The starting design is an 88-residue minibinder that lies edge to edge with a β-strand of its target, a coenzyme Q-binding COQ10 START domain-containing protein from Tilletia. All the structures and binding outcomes described here are computed predictions, not measurements.

Target sequence: MKDFKYSPEELYNIVADVESYSSFLPNCLESRVVGPADPPHPTLTPRTVHLHADETQAVRRTGKAVRADLTVGFNAFKESYTSRVEMVPSRYVTATADTDSNPLFKHLYTEWSFHTASSNSSVPLSLFNPSSSASSTTTPSGSPPSPSSSHATRLEFTLEYAFRNPLYGMVASKAFDVMAGRMMHAFEERAIQLYGRR

Starting binder: MSALERLKEILRDYEVEYEEDGNVITLKARIEREDVTIDPRLEFERDEEDPDEFKRAVLTVDVYFDNGSLFRTRVLIPAEVIRLLLSL

Backbone model:
């Protein structure tokens, strides 16, 4: 299977639950929402999300932000910080750390974005009506068909960072391949836990 | 010698291919494994006020999984580190 078998809404719900991060994400030791924040600005978008003009209004209606305290650890590194977490349902979750006083990080930003799998799903799987004994009328059912591809999502995650000591950044970048695999696995396990295997 | 001239000298001496688009010089490598594609790129951004110097570099590493998902790391490298590295 080439895509996550979960909808953008289902995957978004996992990431938007900031307080659950320490229970399933590798290297997240503590995670807690500590307050509200001003909603996302409709004209400022994450690097991986492109909005059309009508989608900007959806950001205004549904976007929200919180402040969250996070603690991350990598062997010898353990650091806590407060982030502004912006959330737009089914589209993205971003976290921008307040690093002005942070002794380790000069910059720390994460971005999760959820993309429906590309599909030309105009071809129906079957035109048979297997429960036709209950609907022998000539009237259509009256409900529009749901797209079957709404349960297939590409997940994109970006980590952007700079250490105040820039040599640490060069060393840390060598471990990302291992971390990416661990994060993908943890995310799949969480989805199975919440929604069932698919 | 300017930082730009030193970079191009190094790239020429080691026969490293690069792309130049406006104020950005880009080095690329692509690594394919069985389950993932790893696509690192290093972008040197020239200073708008001194185009022969760099204001920063960005190392981006993309990890593409078979399910189409992307994990990306971007490391921001400040000008003082670039100058140190080019002064070897």
């Amino acid at each position: 299977m080439k895509d996550f078998k979960y909808s953008p809404e289902e995957l978004y719900n996992i990431v938007a639950d900031v307080e659950s991060y320490s229970s399933f994400l590798p290297n997240c030791l503590e995670s807690r929402v500590v307050g509200p924040a001003d909603p996302p600005h409709p004209t400022l978008t994450p690097r991986t999300v492109h909005l059309h003009a009508d989608e900007t209004q959806a950001v205004r209606r549904t976007g929200k932000a919180v402040r969250a305290d996070l603690t991350v650890g990598f062997n010898a590194f353990k650091e806590s910080y407060t982030s502004r977490v912006e959330m737009v349902p089914s589209r993205y979750v971003t976290a921008t750390a307040d690093t002005d006083s942070n002794p380790l990080f000069k910059h720390l930003y994460t971005e999760w974005s959820f993309h429906t799998a590309s599909s030309n799903s105009s071809v129906p799987l079957s035109l048979f009506n297997p429960s036709s004994s209950a609907s022998s009328t000539t009237t259509p059912s009256g409900s529009p068909p749901s797209p079957s591809s709404s349960h297939a999502t590409r997940l994109e995650f970006t980590l952007e960072y700079a250490f105040r000591n820039p040599l640490y950044g060069m060393v840390a970048s060598k471990a990302f391949d291992v971390m990416a695999g661990r994060m993908m696995h943890a995310f799949e396990e969480r989805a199975i836990q919440l929604y069932g295997r698919r | 010698m300017s930082a730009l001239e030193r970079l191009k000298e190094i790239l020429r001496d080691y026969e490293v291919e690069y792309e130049e688009d406006g104020n950005v010089i880009t080095l690329k490598a692509r690594i394919e494994r069985e389950d993932v594609t790893i696509d690192p790129r290093l972008e040197f951004e020239r200073d708008e006020e001194d185009p022969d110097e760099f204001k920063r570099a960005v190392l981006t590493v993309d990890v593409y999984f078979d399910n189409g998902s992307l994990f990306r790391t971007r490391v921001l490298i400040p000008a003082e580190v670039i100058r140190l590295l080019l002064s070897l």

The binder's fifth strand pairs with the target through backbone hydrogen bonds, from L70, R72, R74 and L76 to the target's L155, F157, L159 and Y161. Next to this seam, binder F65 and F71 rest against a target helix around A180 and M184. Further along, binder P78 and V81 meet the target's P166.

Each step makes one or more substitutions in the baseline, the best design so far.

## Step 1: Positions 61, 71 and 73

What happens when V61S, F71Y and T73S are made together? On the fourth strand, V61 only grazes target D177. On the fifth, F71 nestles among target F157, A180, M183 and M184, and T73 touches F176.

The variant ranks lower and is set aside. It has no reliable modelled placement on the target. Tyrosine may bring a hydroxyl into a greasy pocket, and the serines offer less nonpolar surface, but the effects cannot be separated.

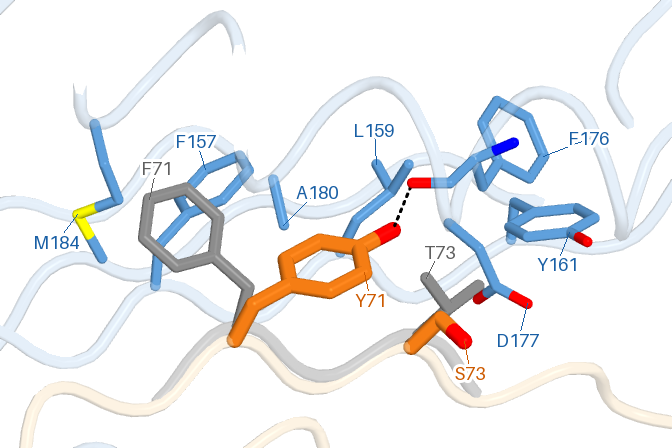
F71Y and T73S near target F157, F176, A180 and M184, with old side chains in gray, new ones in orange and target residues in blue. Dashes in these pictures mark polar contacts in a single prediction; the discussion ignores those that don't recur across predictions.

## Step 2: Position 64

What does Y64V do? The tyrosine sits on the fourth strand and has no lasting contact with the target.

The result is a predicted gain, and it becomes the baseline. Valine makes no lasting contact either, but binder V61 now reaches target F176, and T73 hydrogen-bonds to the backbone of target L159. Valine favors β-strands, so it may help indirectly by settling the binder's sheet.

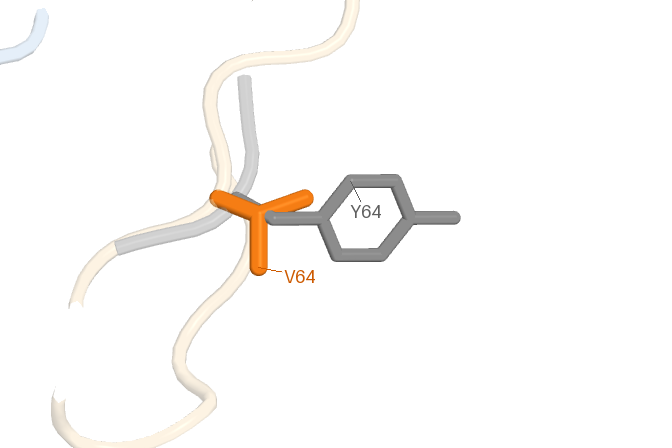
Y64V, with no target residue close enough to be drawn.

## Step 3: Position 73

How does T73R fare? The threonine, midway along the pairing strand, touches target F176 and bonds to the backbone of L159.

This is a poorer predicted binder, so threonine stays. The arginine lies against target Y161, hydrogen-bonds to it and forms a salt bridge with D177, while binder E80 pairs with target K106. However, the threonine's contacts are gone, as are those from binder I38 and V63 to D177 and from V61 to F176. In this setting, the long side chain may gain its contacts at its neighbors' expense.

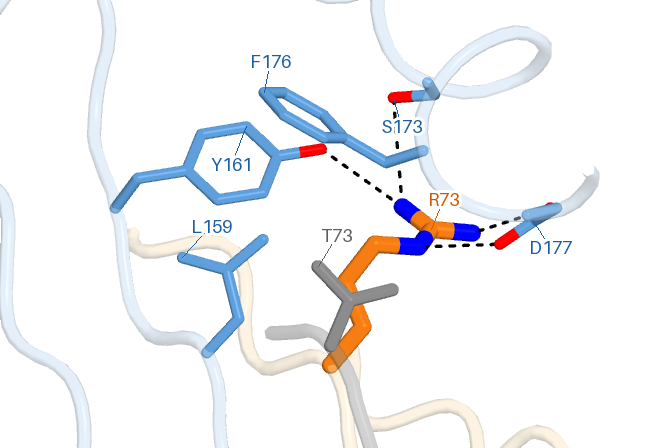
T73R beside target L159, Y161, F176 and D177.

## Step 4: Position 74

What follows from R74M? The arginine bonds through its backbone to target L159 and Y161. Its side chain forms a salt bridge with E160, though it also lies near the like-charged target R47.

A large predicted loss follows, and the substitution is dropped. No dependable pose emerges. Methionine is long and flexible but uncharged, so the likely explanation is that pairing with E160 matters more than any repulsion from R47.

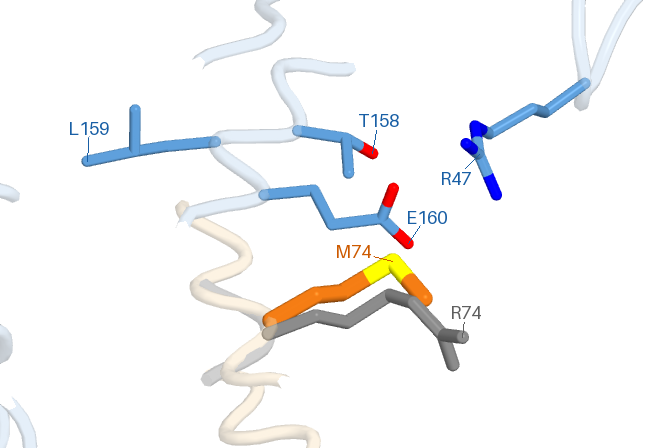
R74M overlaid on the baseline's pose, near target R47, T158, L159 and E160.

## Step 5: Position 66

Does D66E make a difference? This loop aspartate just brushes M1 and K2 at the start of the target chain.

The ranking is essentially unchanged, and the baseline stands. Glutamate keeps only a faint contact with K2. The same charge on a slightly longer arm probably matters little at the rim of the interface.

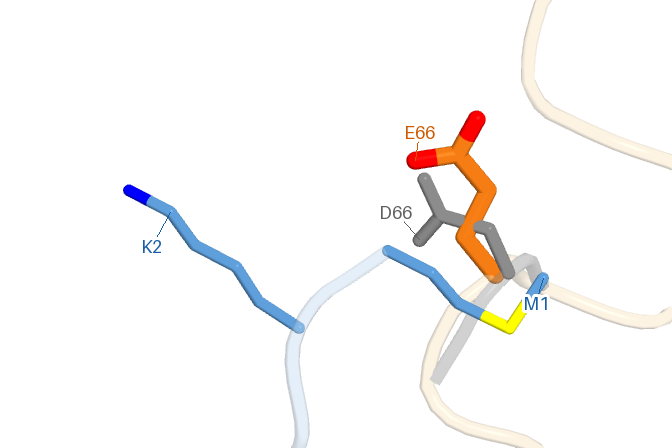
D66E next to target M1 and K2.

## Step 6: Positions 69 and 75

What about S69N with V75E, both on the pairing strand? S69 touches target L155 and hydrogen-bonds to its backbone, while V75 rests on target Y161 and G169.

The pair is predicted to stabilize the complex, and both are carried forward. Asparagine keeps the serine's interactions and also reaches target F4. Glutamate stays against Y161 but leaves G169. Elsewhere, binder T73 gains contact with target L159, while I38 loses D177, and V61 and V63 lose F176. The asparagine's extra reach is a plausible benefit, though neither substitution is tested alone.

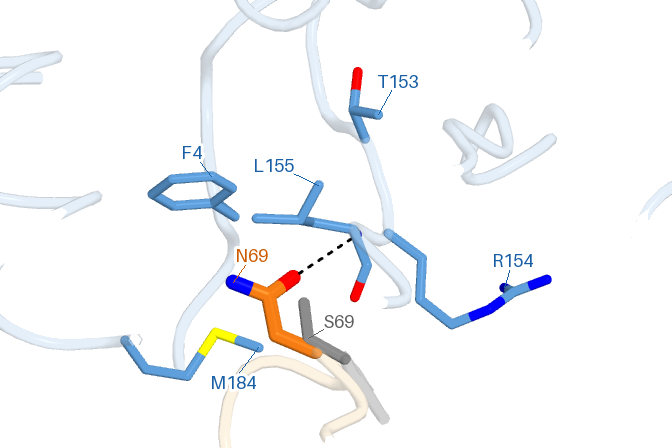
S69N among target F4, R154, L155 and M184.

## Step 7: Positions 73 and 81

Where do T73I and V81S lead? T73 now touches target L159 and F176, and V81, in the binder's second helix, leans on target P166.

The variant ranks about level with the baseline and is not kept. Isoleucine meets target Y161, S173 and F176, and serine still touches P166. Binder I38 and V63 also pick up contacts around target F176 and D177. Either both positions tolerate these changes or their effects cancel.

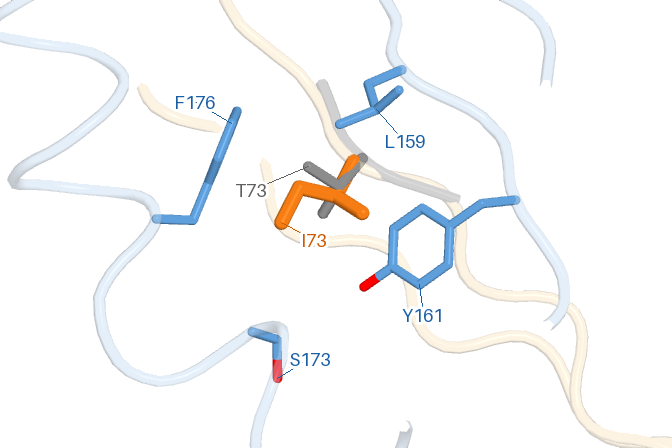
T73I with target L159, Y161, S173 and F176.

## Step 8: Position 63

What comes of V63Y? The valine, on the fourth strand, touches A180 in the target helix.

Tyrosine makes a better predicted binder and joins the baseline. It keeps the A180 contact, extends over target D177 and hydrogen-bonds to it, although binder T73 loses touch with target L159. A ring tipped with a hydroxyl seems well suited to a patch where a small nonpolar residue lies beside an acidic one.

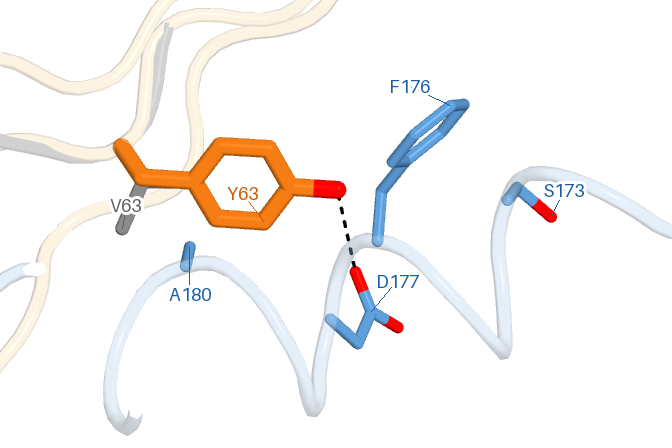
V63Y facing target S173, F176, D177 and A180.

## Step 9: Positions 73, 81 and 84

How do T73R, V81A and L84F behave together? T73 touches target F176. In the binder's second helix, V81 meets target P166, while L84 has no consistent partner.

This combination ranks higher, and all three are kept. Arginine hydrogen-bonds to target Y161 and lies against both it and F176. Alanine retains P166, and phenylalanine reaches L167. Binder N69 adds target M184, and E75 adds F163 and a hydrogen bond to Y161, while L76 loses H107.

T73R alone was a predicted loss in step 3. Here it keeps F176 and makes no salt bridge to D177, which binder Y63 now engages. The new surroundings may suit it better, or the helix substitutions may outweigh its cost.

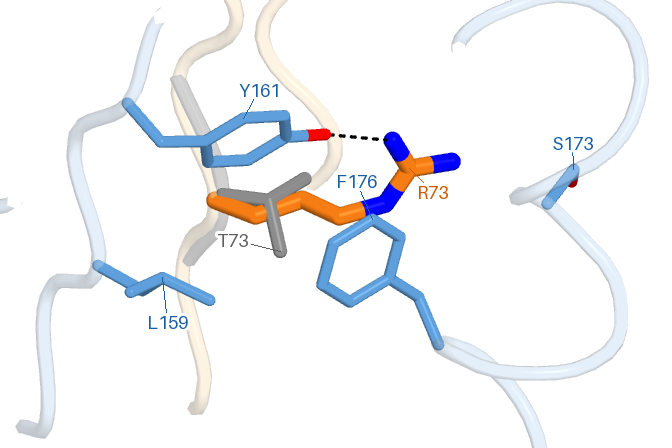
T73R alongside target L159, Y161, S173 and F176.

## Step 10: Position 72

What is the effect of R72I? This arginine, central to the pairing strand, makes backbone hydrogen bonds with target F157 and L159 and lies across T158.

The variant ranks far lower and is discarded. It cannot be placed on the target with confidence. Isoleucine could in principle make the same backbone bonds, so the contacts do not fully explain the drop. The arginine's length or charge may matter here.

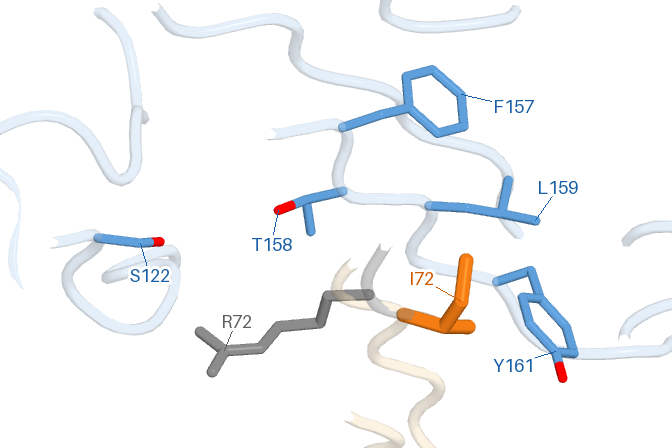
R72I overlaid on the baseline's pose, near target S122, F157, T158 and L159.

## Step 11: Positions 21 and 31

What do D21E and I31R bring? D21 is on the binder's first strand and I31 is in a loop, and neither stays in contact with the target.

They are predicted to destabilize the complex, so neither is retained. E21 remains out of contact, R31 forms a salt bridge with target D177, and binder P78 slips off target P166. As in step 3, a new salt bridge to D177 accompanies a lower ranking, though that does not establish it as the cause.

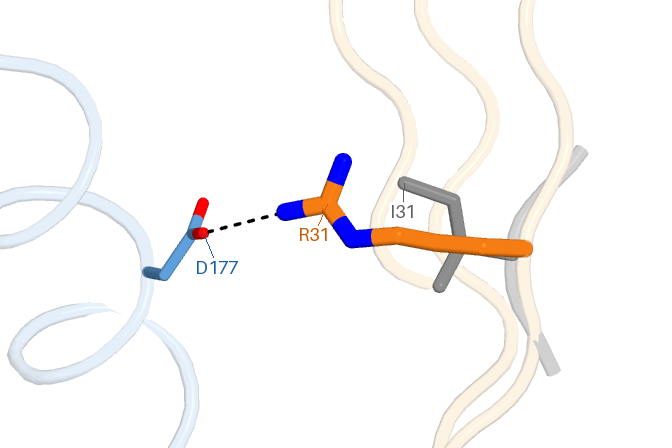
I31R and target D177.

## Step 12: Positions 27 and 39

Do L27I and D39I shift anything? These residues, on the binder's second and third strands, have no regular contact with the target.

Predicted binding stays about the same, and the baseline holds. Neither isoleucine engages the target, which probably explains the indifference. Binder P78 again loses target P166, suggesting that this contact alone does not account for step 11.

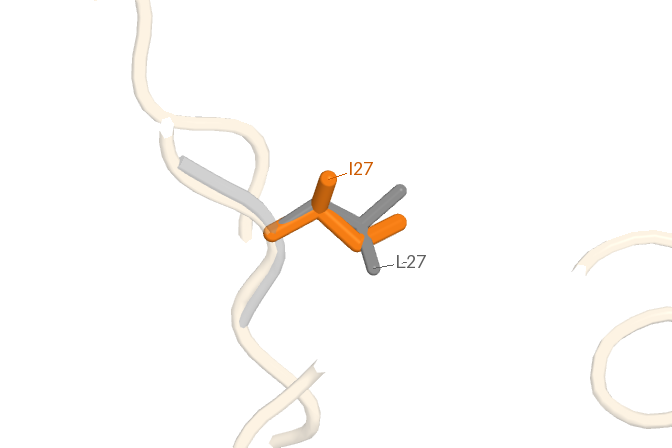
L27I, with no target residue near enough to show.

## Step 13: Positions 63, 74 and 84

What results from Y63F, R74K and F84P? Y63 hydrogen-bonds to target D177 and covers A180. R74 pairs with the target strand and forms the salt bridge to E160, and F84 touches target L167.

The outcome is a much poorer predicted binder, which is rejected. No trustworthy pose is found, and each substitution is a suspect. Phenylalanine lacks the hydroxyl that can bond to D177, lysine keeps the charge but changes its reach and geometry, and proline tends to break helices.

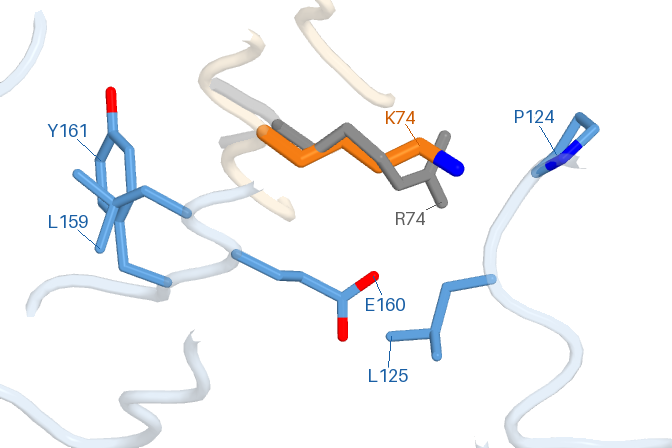
R74K overlaid on the baseline's pose, near target L159, E160 and Y161.

## Step 14: Position 84

How does F84V compare? The phenylalanine, near the end of the binder's second helix, rests on target L167.

There is no clear predicted gain or loss, so phenylalanine remains. Valine touches L167 too, which suggests that this contact does not need an aromatic ring.

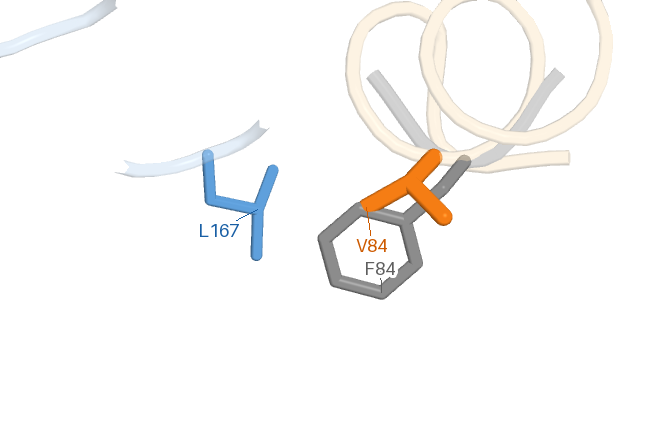
F84V beside target L167.

## Step 15: Positions 33, 72 and 76

What happens with R33I, R72H and L76Q? R33 is a loop residue with no settled target contact. R72 bonds to the backbone of target F157 and L159 and touches T158, while L76 bonds to the backbone of Y161 and touches E160.

The predicted loss is large, and the variant is left behind. The binder adopts a different pose, in which H72 and Q76 no longer hold the target and I33 sits among target N27, F74, A175, V178 and M179. Altering the pairing strand may weaken the original arrangement while the new hydrophobic residue favors another, but the causes are entangled.

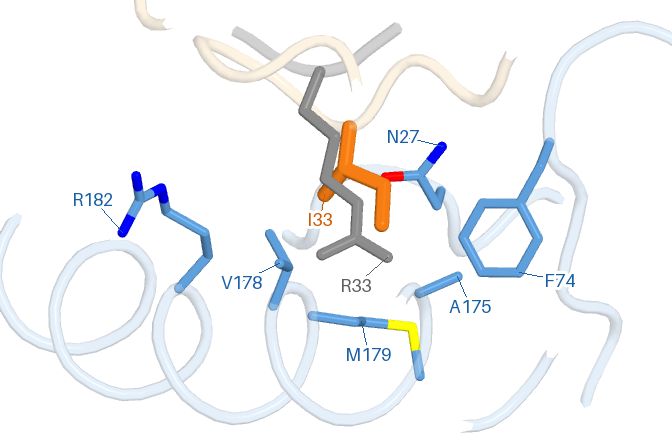
R33I near target N27, F74, A175, V178 and M179, with the earlier binder overlaid on the variant's pose.

## The resulting design

The best design is the one from step 9. It carries V63Y, Y64V, S69N, T73R, V75E, V81A and L84F, ranks far higher than the start, and has a confidently predicted interface.

Final binder: MSALERLKEILRDYEVEYEEDGNVITLKARIEREDVTIDPRLEFERDEEDPDEFKRAVLTVDYVFDNGNLFRRRELIPAEAIRFLLSL

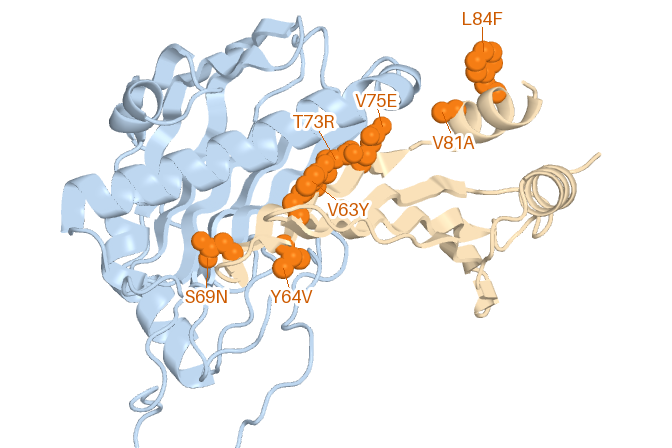
The whole final complex, with the target in pale blue, the binder in pale orange and side chains that differ from the start as orange spheres.

## What this target wants

The predictions favor a binder strand that pairs with target L155 to Y161 through the backbones of positions 70, 72, 74 and 76. Arginine is favored at 72, across target T158, and at 74, opposite E160. Every variant that replaces either one ranks far lower.

Against the target helix, the favored design keeps phenylalanines at 65 and 71 on the nonpolar surface around M184, and a tyrosine at 63 that covers A180 and hydrogen-bonds to D177. Asparagine at 69 and glutamate at 75 are favored as a pair, and valine at 64 appears to help without touching the target. Position 73 depends on context, with arginine reaching target Y161 and F176 in the best design but ranking lower when introduced alone.

The binder's second helix seems more forgiving. A small residue at 81 can meet target P166, phenylalanine or valine at 84 covers L167, and L85 lies on L167 and M170.

The predictions argue against replacing the arginines at 72 and 74, or adding an arginine just to make a salt bridge with target D177. More tentatively, since these come only in combinations, they discourage a hydroxyl on the ring at 71, serines at 61 and 73, and proline in the second helix.